A single aspartate sits among the arginines of a positively charged patch on the target, a DUF1273 family protein from Alistipes. Facing this patch is a helical minibinder of 84 residues. All structures and outcomes here are computed by a structural model, so they are plausible but untested by experiment.

Target sequence: MAADWLLLGVEAERNRSVAFTGHQDYDGSADGILRAAVYRLWSEGFRFFLSGMACGFDLAAAEAVLALRGECAGMELVAVVPFAGQPDSFSDADKRRYADVLAAADRTVVLADSYSRGCYYRRNDYLVDHAVRVVAWYIRRNSGTGYTVRRARHQGIEVLNLYEDKMNPTLF

Starting binder: MKEKEILELVKFILEILEDFEEEVEEDAKEGKSNKEEYEDQLFYLVLQFVEKVNSAENPKDYEKYFKDFLKTVKKILEILKKVK

The two are predicted to dock like this:
Amino acid sequence: MAADWLLLGVEAERNRSVAFTGHQDYDGSADGILRAAVYRLWSEGFRFFLSGMACGFDLAAAEAVLALRGECAGMELVAVVPFAGQPDSFSDADKRRYADVLAAADRTVVLADSYSRGCYYRRNDYLVDHAVRVVAWYIRRNSGTGYTVRRARHQGIEVLNLYEDKMNPTLF
Amino acid sequence: MKEKEILELVKFILEILEDFEEEVEEDAKEGKSNKEEYEDQLFYLVLQFVEKVNSAENPKDYEKYFKDFLKTVKKILEILKKVK
Repeated sequence: MAADWLLLGVEAERNRSVAFTGHQDYDGSADGILRAAVYRLWSEGFRFFLSGMACGFDLAAAEAVLALRGECAGMELVAVVPFAGQPDSFSDADKRRYADVLAAADRTVVLADSYSRGCYYRRNDYLVDHAVRVVAWYIRRNSGTGYTVRRARHQGIEVLNLYEDKMNPTLF
Repeated sequence: MKEKEILELVKFILEILEDFEEEVEEDAKEGKSNKEEYEDQLFYLVLQFVEKVNSAENPKDYEKYFKDFLKTVKKILEILKKVK
């Protein structure tokens, strides 16, 4: 009884949820296209935007949501953290960026208390399992991003790869 | 987890592993490598497969899928021995 109700609530929220996945060496070159994609998804009825909080694309995407949130009613950033010490190995600049994003996030999900092998892939599974759309910055398939895109495609989830849109702008 | 859901997840993980094997093979031929990333993905897929099969009421019913999984894992490991 209660479990069924919770599962129904999860599915309703999922239907309005978007996950981000992208390479950690993302340099901000597509921030304009990224912001446009986030705004368009909100205008289509999406409300919950899930970031895995890694350096590069994850943080840039989170920042795009935060920048739009004041103008886009009901838009929420969900920080999905693979383990509590995720930023410990980040550069000082990335630690500050991470902390600012985390403090501003509307919700935080911490998947583990500490690092364990596979925790990043567990976080990636969580993203795909809690969204019905994926926005990606995806170039190299031998990567954590490649894993996430492969998994999303196997579940029939639409993946919008901003790298392809940048190289082929007629789609935006 | 219902037994039908477990079977579908086991098949799903095997399909992902088979696609992964093809990608690893193609990348290795092109000299594109991140061996550590390949090893981390393989480790995770093995862990997920074992966890799902072990959650079944009768793991022995999954023997065919387990044999196919191991065959594909062995192929990936052979490729990884040759990758830098």

On the binder's first helix, Phe12, Ile16 and Asp19 gather around target His154, Phe20 and Glu23 meet target Arg150, and Glu26 and Asp27 pair with target Arg141. On its second helix, Asp40 and Glu51 form salt bridges with target Arg117 and Arg122, while Tyr44 reaches the lone aspartate, Asp125. Each round makes replacements in the parent, the best binder so far, and is judged against it.

Round 1 changes glutamate 39 to glutamine, and the score is about the same. Either side chain only grazes target Arg117, which suggests that the charge here contributes little. The starting design remains the parent.

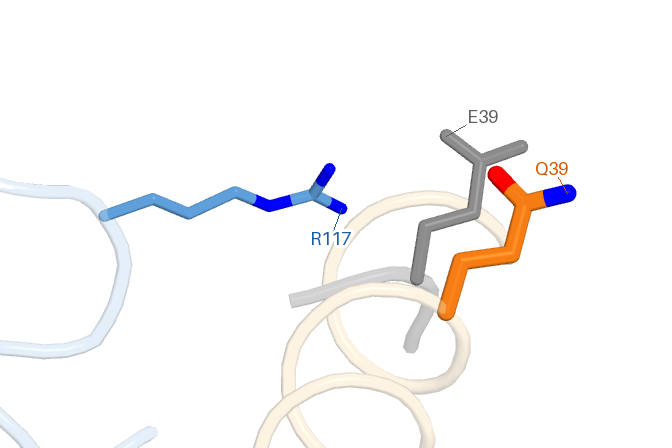
Glutamate 39 to glutamine near target Arg117, with the old side chain in gray, the new one in orange and the target in blue. Each close-up shows one of several predicted models, with close polar atoms joined by dashes; the discussion ignores those that don't recur across predictions.

Round 2 combines phenylalanine 12 to glutamine, asparagine 34 to tyrosine, tyrosine 44 to tryptophan and leucine 45 to asparagine. The variant is predicted to bind far more weakly, and the model cannot place it reliably. In the parent, Phe12 rests against target Arg151, His154 and Gln155, and Tyr44 hydrogen-bonds to target Asp125. Losing the first ring or the second's hydroxyl could be costly, but the replacements cannot be judged separately.

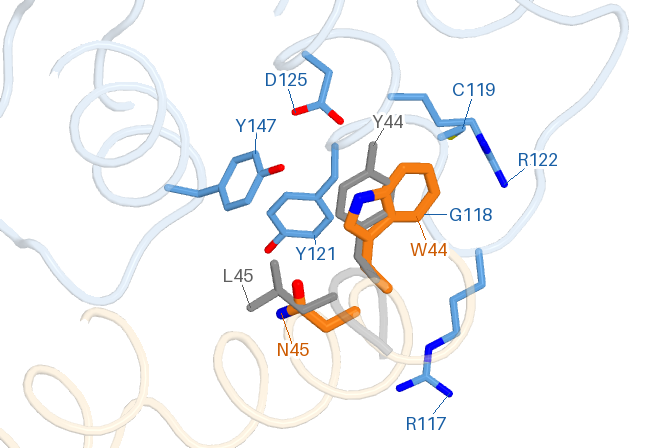
Tyrosine 44 to tryptophan and leucine 45 to asparagine, overlaid on the parent's pose near target Tyr121, Asp125 and Tyr147.

Round 3, glutamate 26 to tryptophan, is inferior by the score. The glutamate forms a salt bridge with target Arg141. An indole ring can stack on arginine but cannot balance its charge, a possible explanation given that the new pose is too uncertain to inspect.

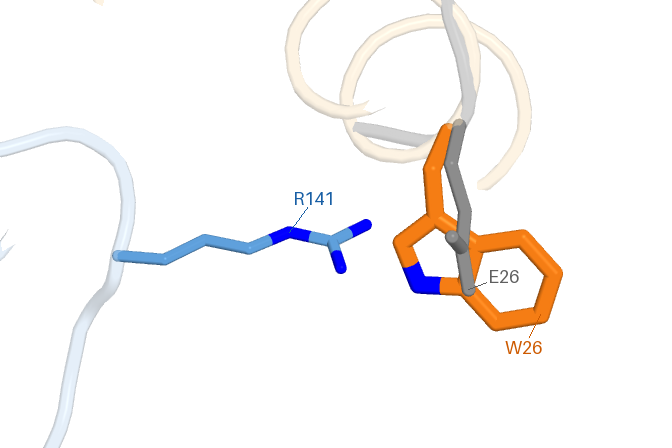
Glutamate 26 to tryptophan, overlaid on the parent's pose beside target Arg141.

In round 4, isoleucine 16 to alanine, aspartate 19 to glutamate, phenylalanine 20 to glutamine and glutamine 41 to leucine give far weaker predicted binding. No dependable complex emerges. Leucine cannot reproduce the hydrogen bonds from Gln41 to target Arg150 and the Ser143 backbone, and alanine offers target His154 less surface than Ile16 does. Either loss may contribute.

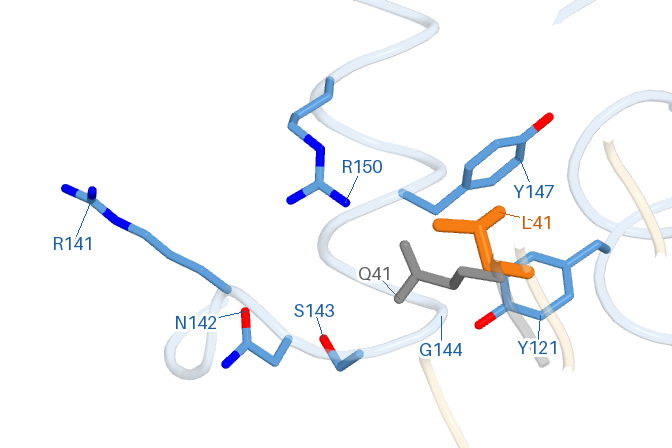
Glutamine 41 to leucine among target Tyr121, Ser143, Tyr147 and Arg150.

Round 5 makes the replacements phenylalanine 20 to tyrosine, glutamate 23 to isoleucine, leucine 45 to isoleucine and leucine 47 to phenylalanine. By the score, the result is inferior. The parent's two leucines only brush the target, whereas Phe20 and Glu23 both engage target Arg150. Disturbing that pair is one candidate cause, though there is no trustworthy pose to check it against.

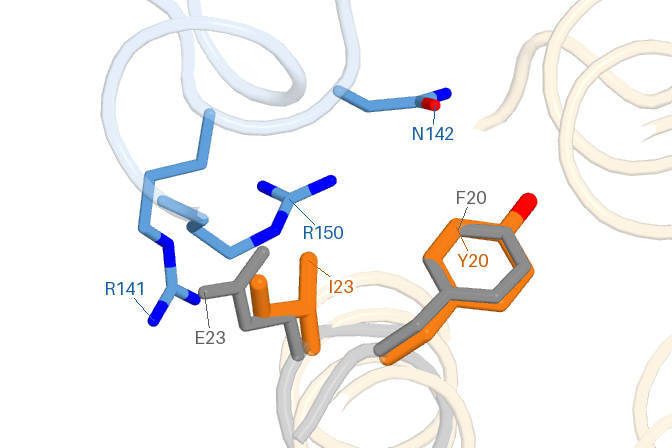
Glutamate 23 to isoleucine and phenylalanine 20 to tyrosine near target Arg141, Asn142 and Arg150.

Round 6 changes tyrosine 38 to histidine, and the binder is predicted to bind far more weakly. Tyr38 lies against Asn142 in a target loop, and with histidine the model finds no convincing placement. This isolated replacement suggests that the larger ring matters, either for covering the loop or for supporting the binder's own fold.

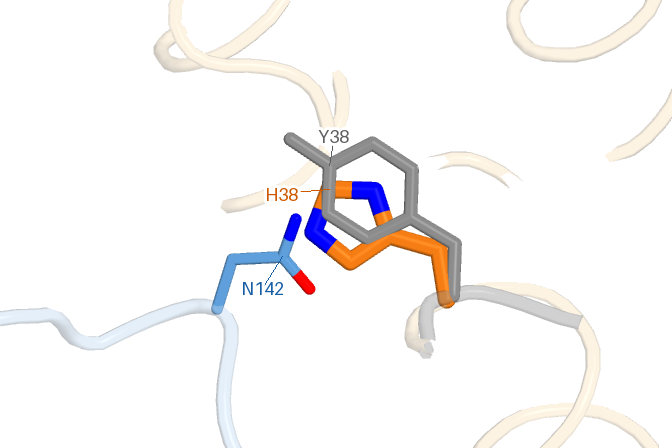
Tyrosine 38 to histidine, overlaid on the parent's pose beside target Asn142.

With glutamate 26 to tyrosine, round 7 is inferior by the score. The pose is again uncertain. Two different aromatic residues have now fallen short of glutamate here, which supports the inference that its charge pairing with target Arg141 is useful.

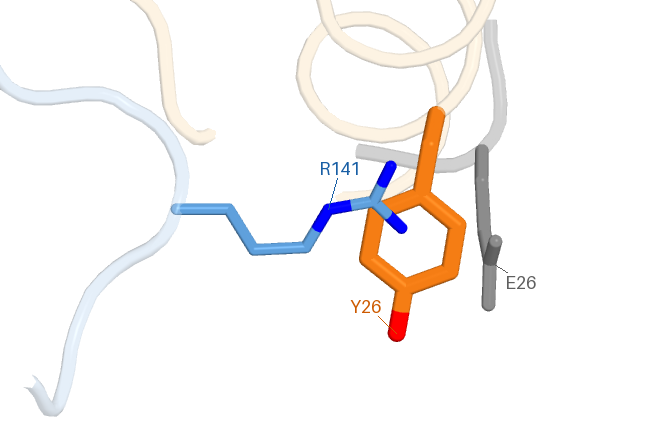
Glutamate 26 to tyrosine beside target Arg141.

Round 8 pairs aspartate 19 to asparagine with glutamate 23 to arginine, and predicted binding is far weaker. In the parent, Asp19 hydrogen-bonds to target His154 and Glu23 forms a salt bridge with target Arg150. Removing two negative charges and adding a positive one near the target's arginines probably causes repulsion, although the model settles on no clear arrangement.

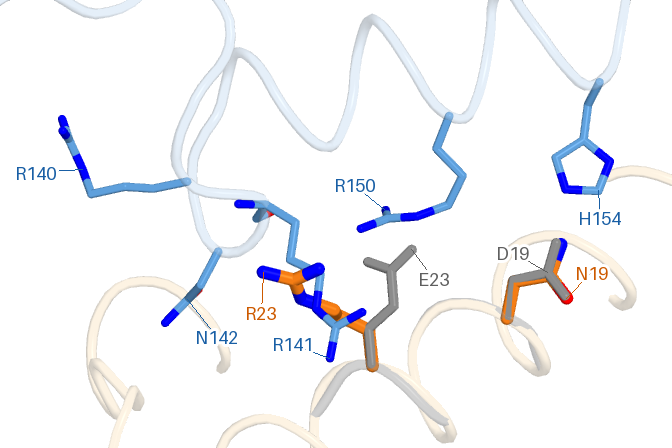
Glutamate 23 to arginine and aspartate 19 to asparagine, overlaid on the parent's pose near target Arg141, Arg150 and His154.

Round 9, lysine 52 to histidine, is superior by the score. Neither residue makes steady contact with the target, so direct contacts do not explain the gain. Elsewhere, binder Gln48 gains a hydrogen bond to target Arg122, binder Asp19 settles against target Arg150, and a backbone hydrogen bond with target Asn142 passes from binder Asn34 to Lys32. Less positive charge on the binder may also help. His52 is carried forward in the new parent.

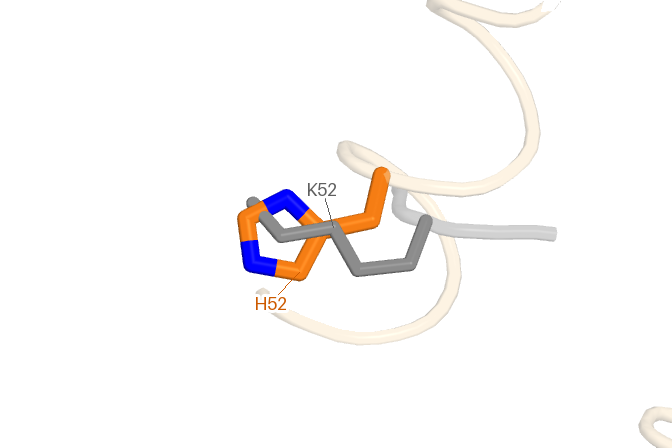
Lysine 52 to histidine, with no target residue close enough to be drawn.

Round 10 combines asparagine 34 to serine, aspartate 40 to isoleucine, tyrosine 44 to aspartate and glutamine 48 to aspartate. The variant is far inferior by the score and has no reliable pose. Isoleucine cannot keep the salt bridge to target Arg117. Aspartate at 44 removes a ring nestled among target Gly118, Tyr121, Arg122 and Tyr147, and would put an acid near target Asp125. Even a positive patch can have spots that are likely to repel negative charge.

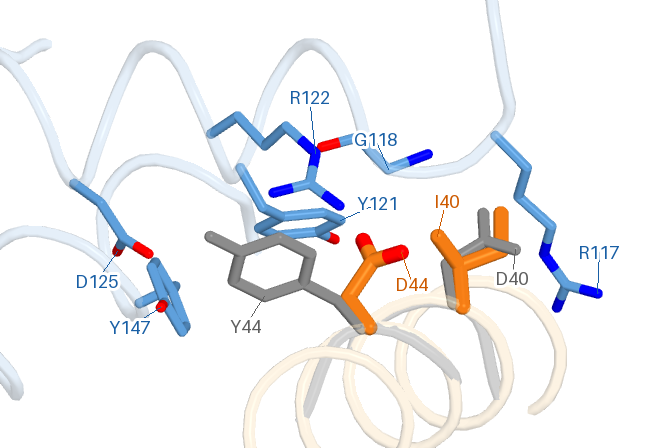
Tyrosine 44 to aspartate and aspartate 40 to isoleucine, overlaid on the parent's pose near target Arg117, Tyr121 and Asp125.

Round 11 combines glutamate 5 to lysine, isoleucine 13 to tyrosine, glutamate 23 to phenylalanine and aspartate 40 to glutamate. This variant is predicted to bind far more tightly. Where Ile13 only skims target Arg151, Tyr13 hydrogen-bonds to target Asp125. Phe23 gives up a salt bridge but lies against target Arg141, Asn142 and Arg150, plausibly because an aromatic face suits arginine's flat, charged end. Glu40 keeps the salt bridge to target Arg117, and position 5 stays out of steady contact.

Nearby, binder Glu15 gains a hydrogen bond to target His154 and binder Glu30 a salt bridge to target Arg141. Binder Asp19 and Phe20 stop leaning on target Arg150, and the backbone bond with target Asn142 returns to binder Asn34. No single replacement can claim the gain, and all four enter the parent.

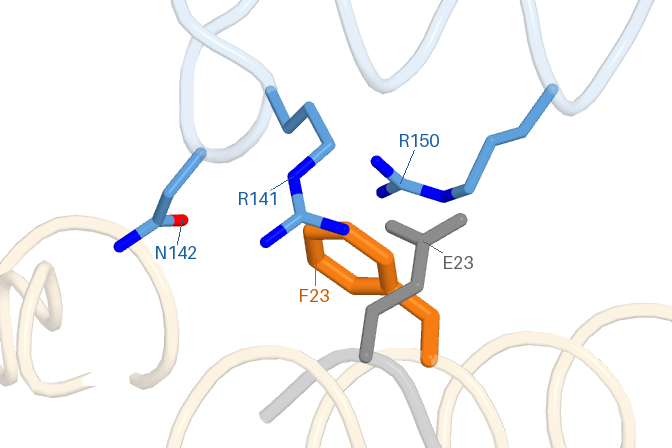
Glutamate 23 to phenylalanine among target Arg141, Asn142 and Arg150.

In round 12, glutamate 30 to aspartate and tyrosine 65 to glutamate yield a design that is superior by the score. The shorter Asp30 loses the salt bridge to target Arg141, and position 65, on the third helix, has no lasting target contact before or after. The contacts do not account for this result, though added negative charge may suit the target. Both replacements are kept.

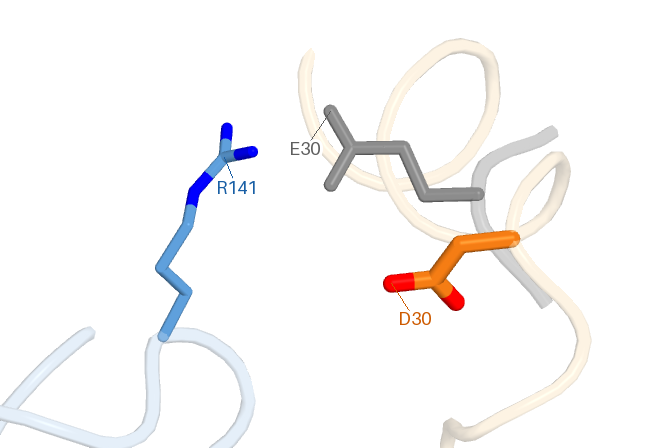
Glutamate 30 to aspartate near target Arg141.

Round 13 tries phenylalanine 12 to tyrosine, tyrosine 13 to glutamate, phenylalanine 23 to tryptophan and glutamate 40 to aspartate. Binding is predicted to be far weaker. Trp23 still meets target Arg141 and Arg150, and Asp40 still pairs with target Arg117. However, Glu13 loses the bond to target Asp125, and Tyr12 hydrogen-bonds to target Gln155 but no longer covers Arg151. Binder Glu15 and Asp19 also lose their hydrogen bonds to target His154. These losses seem to outweigh a new salt bridge between Asp19 and target Arg150.

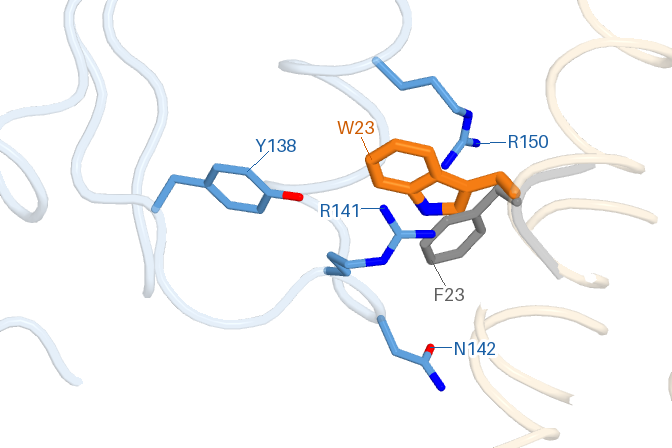
Phenylalanine 23 to tryptophan among target Tyr138, Arg141, Asn142 and Arg150.

Round 14 pairs glutamate 40 to aspartate with phenylalanine 43 to aspartate and is far inferior by the score. In the parent, target Arg117 has both a charge partner in Glu40 and a ring to rest on in Phe43. The variant cannot be placed with confidence. Since Asp40 makes the same salt bridge in earlier parents, the lost ring is the likelier cause, though it is not tested alone.

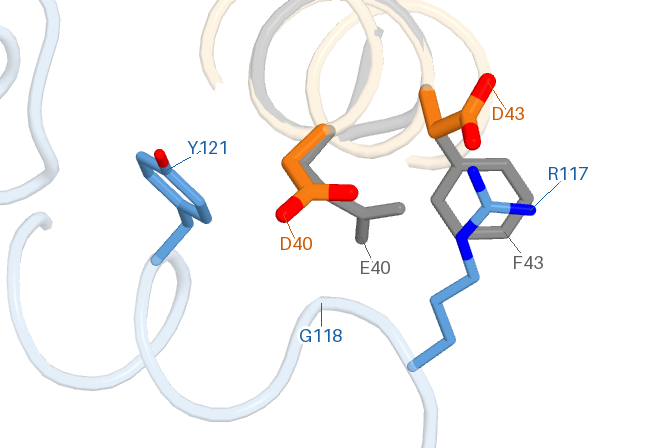
Glutamate 40 to aspartate and phenylalanine 43 to aspartate, overlaid on the parent's pose near target Arg117, Gly118 and Tyr121.

After aspartate 19 to glutamate and glutamine 41 to alanine in round 15, the binder is predicted to bind far more weakly. Glu19 trades the hydrogen bond to target His154 for a salt bridge with Arg150. Ala41 still touches target Tyr121 but cannot hydrogen-bond to Asn142 or Arg150. The binder shifts, and its Tyr13 leaves target Asp125 for Tyr147, suggesting that the original polar contacts help hold it in register.

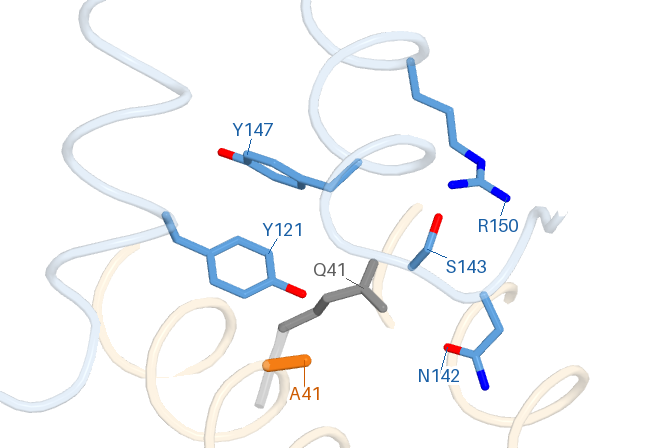
Glutamine 41 to alanine among target Tyr121, Asn142 and Arg150.

Round 16 changes leucine 45 to tyrosine, which proves inferior by the score. Leucine scarcely reaches target Tyr147, whereas tyrosine presses against it. The extra contact does not explain the decline; perhaps the larger, more polar side chain fits poorly within the binder.

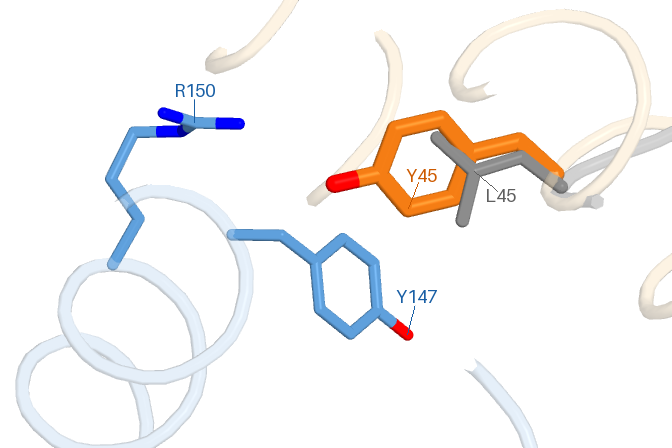
Leucine 45 to tyrosine near target Tyr147 and Arg150.

Round 17 makes the replacements phenylalanine 12 to arginine and serine 33 to glutamate, and predicted binding is far weaker. Position 33 only grazes target Asn142 either way, but Arg12 keeps none of the ring's contacts with target Arg151, His154 and Gln155. The binder moves, and its Ile16 and Asp19 let go of His154. Lost packing and repulsion from Arg151 are reasonable suspects.

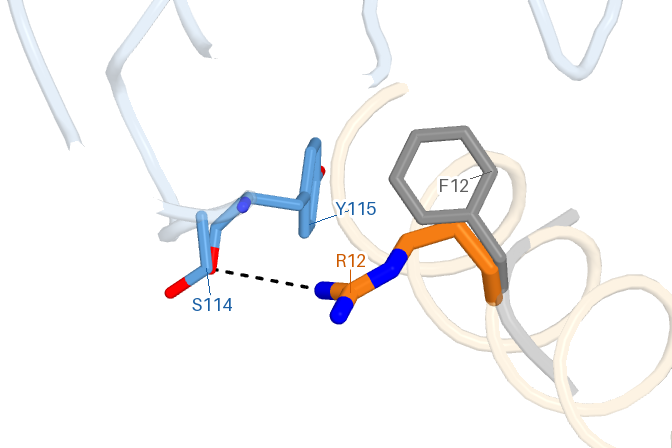
Phenylalanine 12 to arginine, with the parent overlaid on the variant's pose and target Ser114 and Tyr115 drawn.

The best design is the parent produced in round 12, which is far superior to the start by the score and has a confidently predicted interface. It carries Lys5, Tyr13, Phe23, Asp30, Glu40, His52 and Glu65.

Final binder: MKEKKILELVKFYLEILEDFEEFVEEDAKDGKSNKEEYEEQLFYLVLQFVEHVNSAENPKDYEKEFKDFLKTVKKILEILKKVK

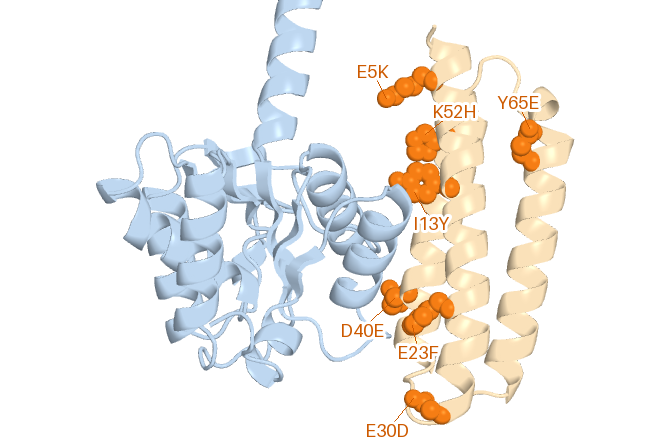
The whole final complex, with the target in pale blue, the binder in pale orange and the side chains that differ from the start as orange spheres.

Against this target, the predictions favor aromatic rings supported by well-placed acids. The preferred binder has Phe12 against target Arg151, His154 and Gln155, Phe23 against target Arg141 and Arg150, Tyr38 on target Asn142 and Phe43 on target Arg117. Its Tyr13 and Tyr44 both hydrogen-bond to the target's lone Asp125. Acids at binder positions 26, 40 and 51 pair with target Arg141, Arg117 and Arg122, respectively. Binder Glu15 and Asp19 hydrogen-bond to target His154, and binder Gln41 links target Asn142 and Arg150. Many of these preferences rest on grouped replacements or modelled contacts alone.

The predictions disfavor an aromatic residue at binder position 26, histidine at 38 and tyrosine at 45. With less certainty about each individual cause, they also argue against arginine at 12 or 23, a nonpolar residue at 41, and acids in place of the rings at 13, 43 or 44. Negative charge appears to suit this arginine-rich surface as long as it does not displace those rings.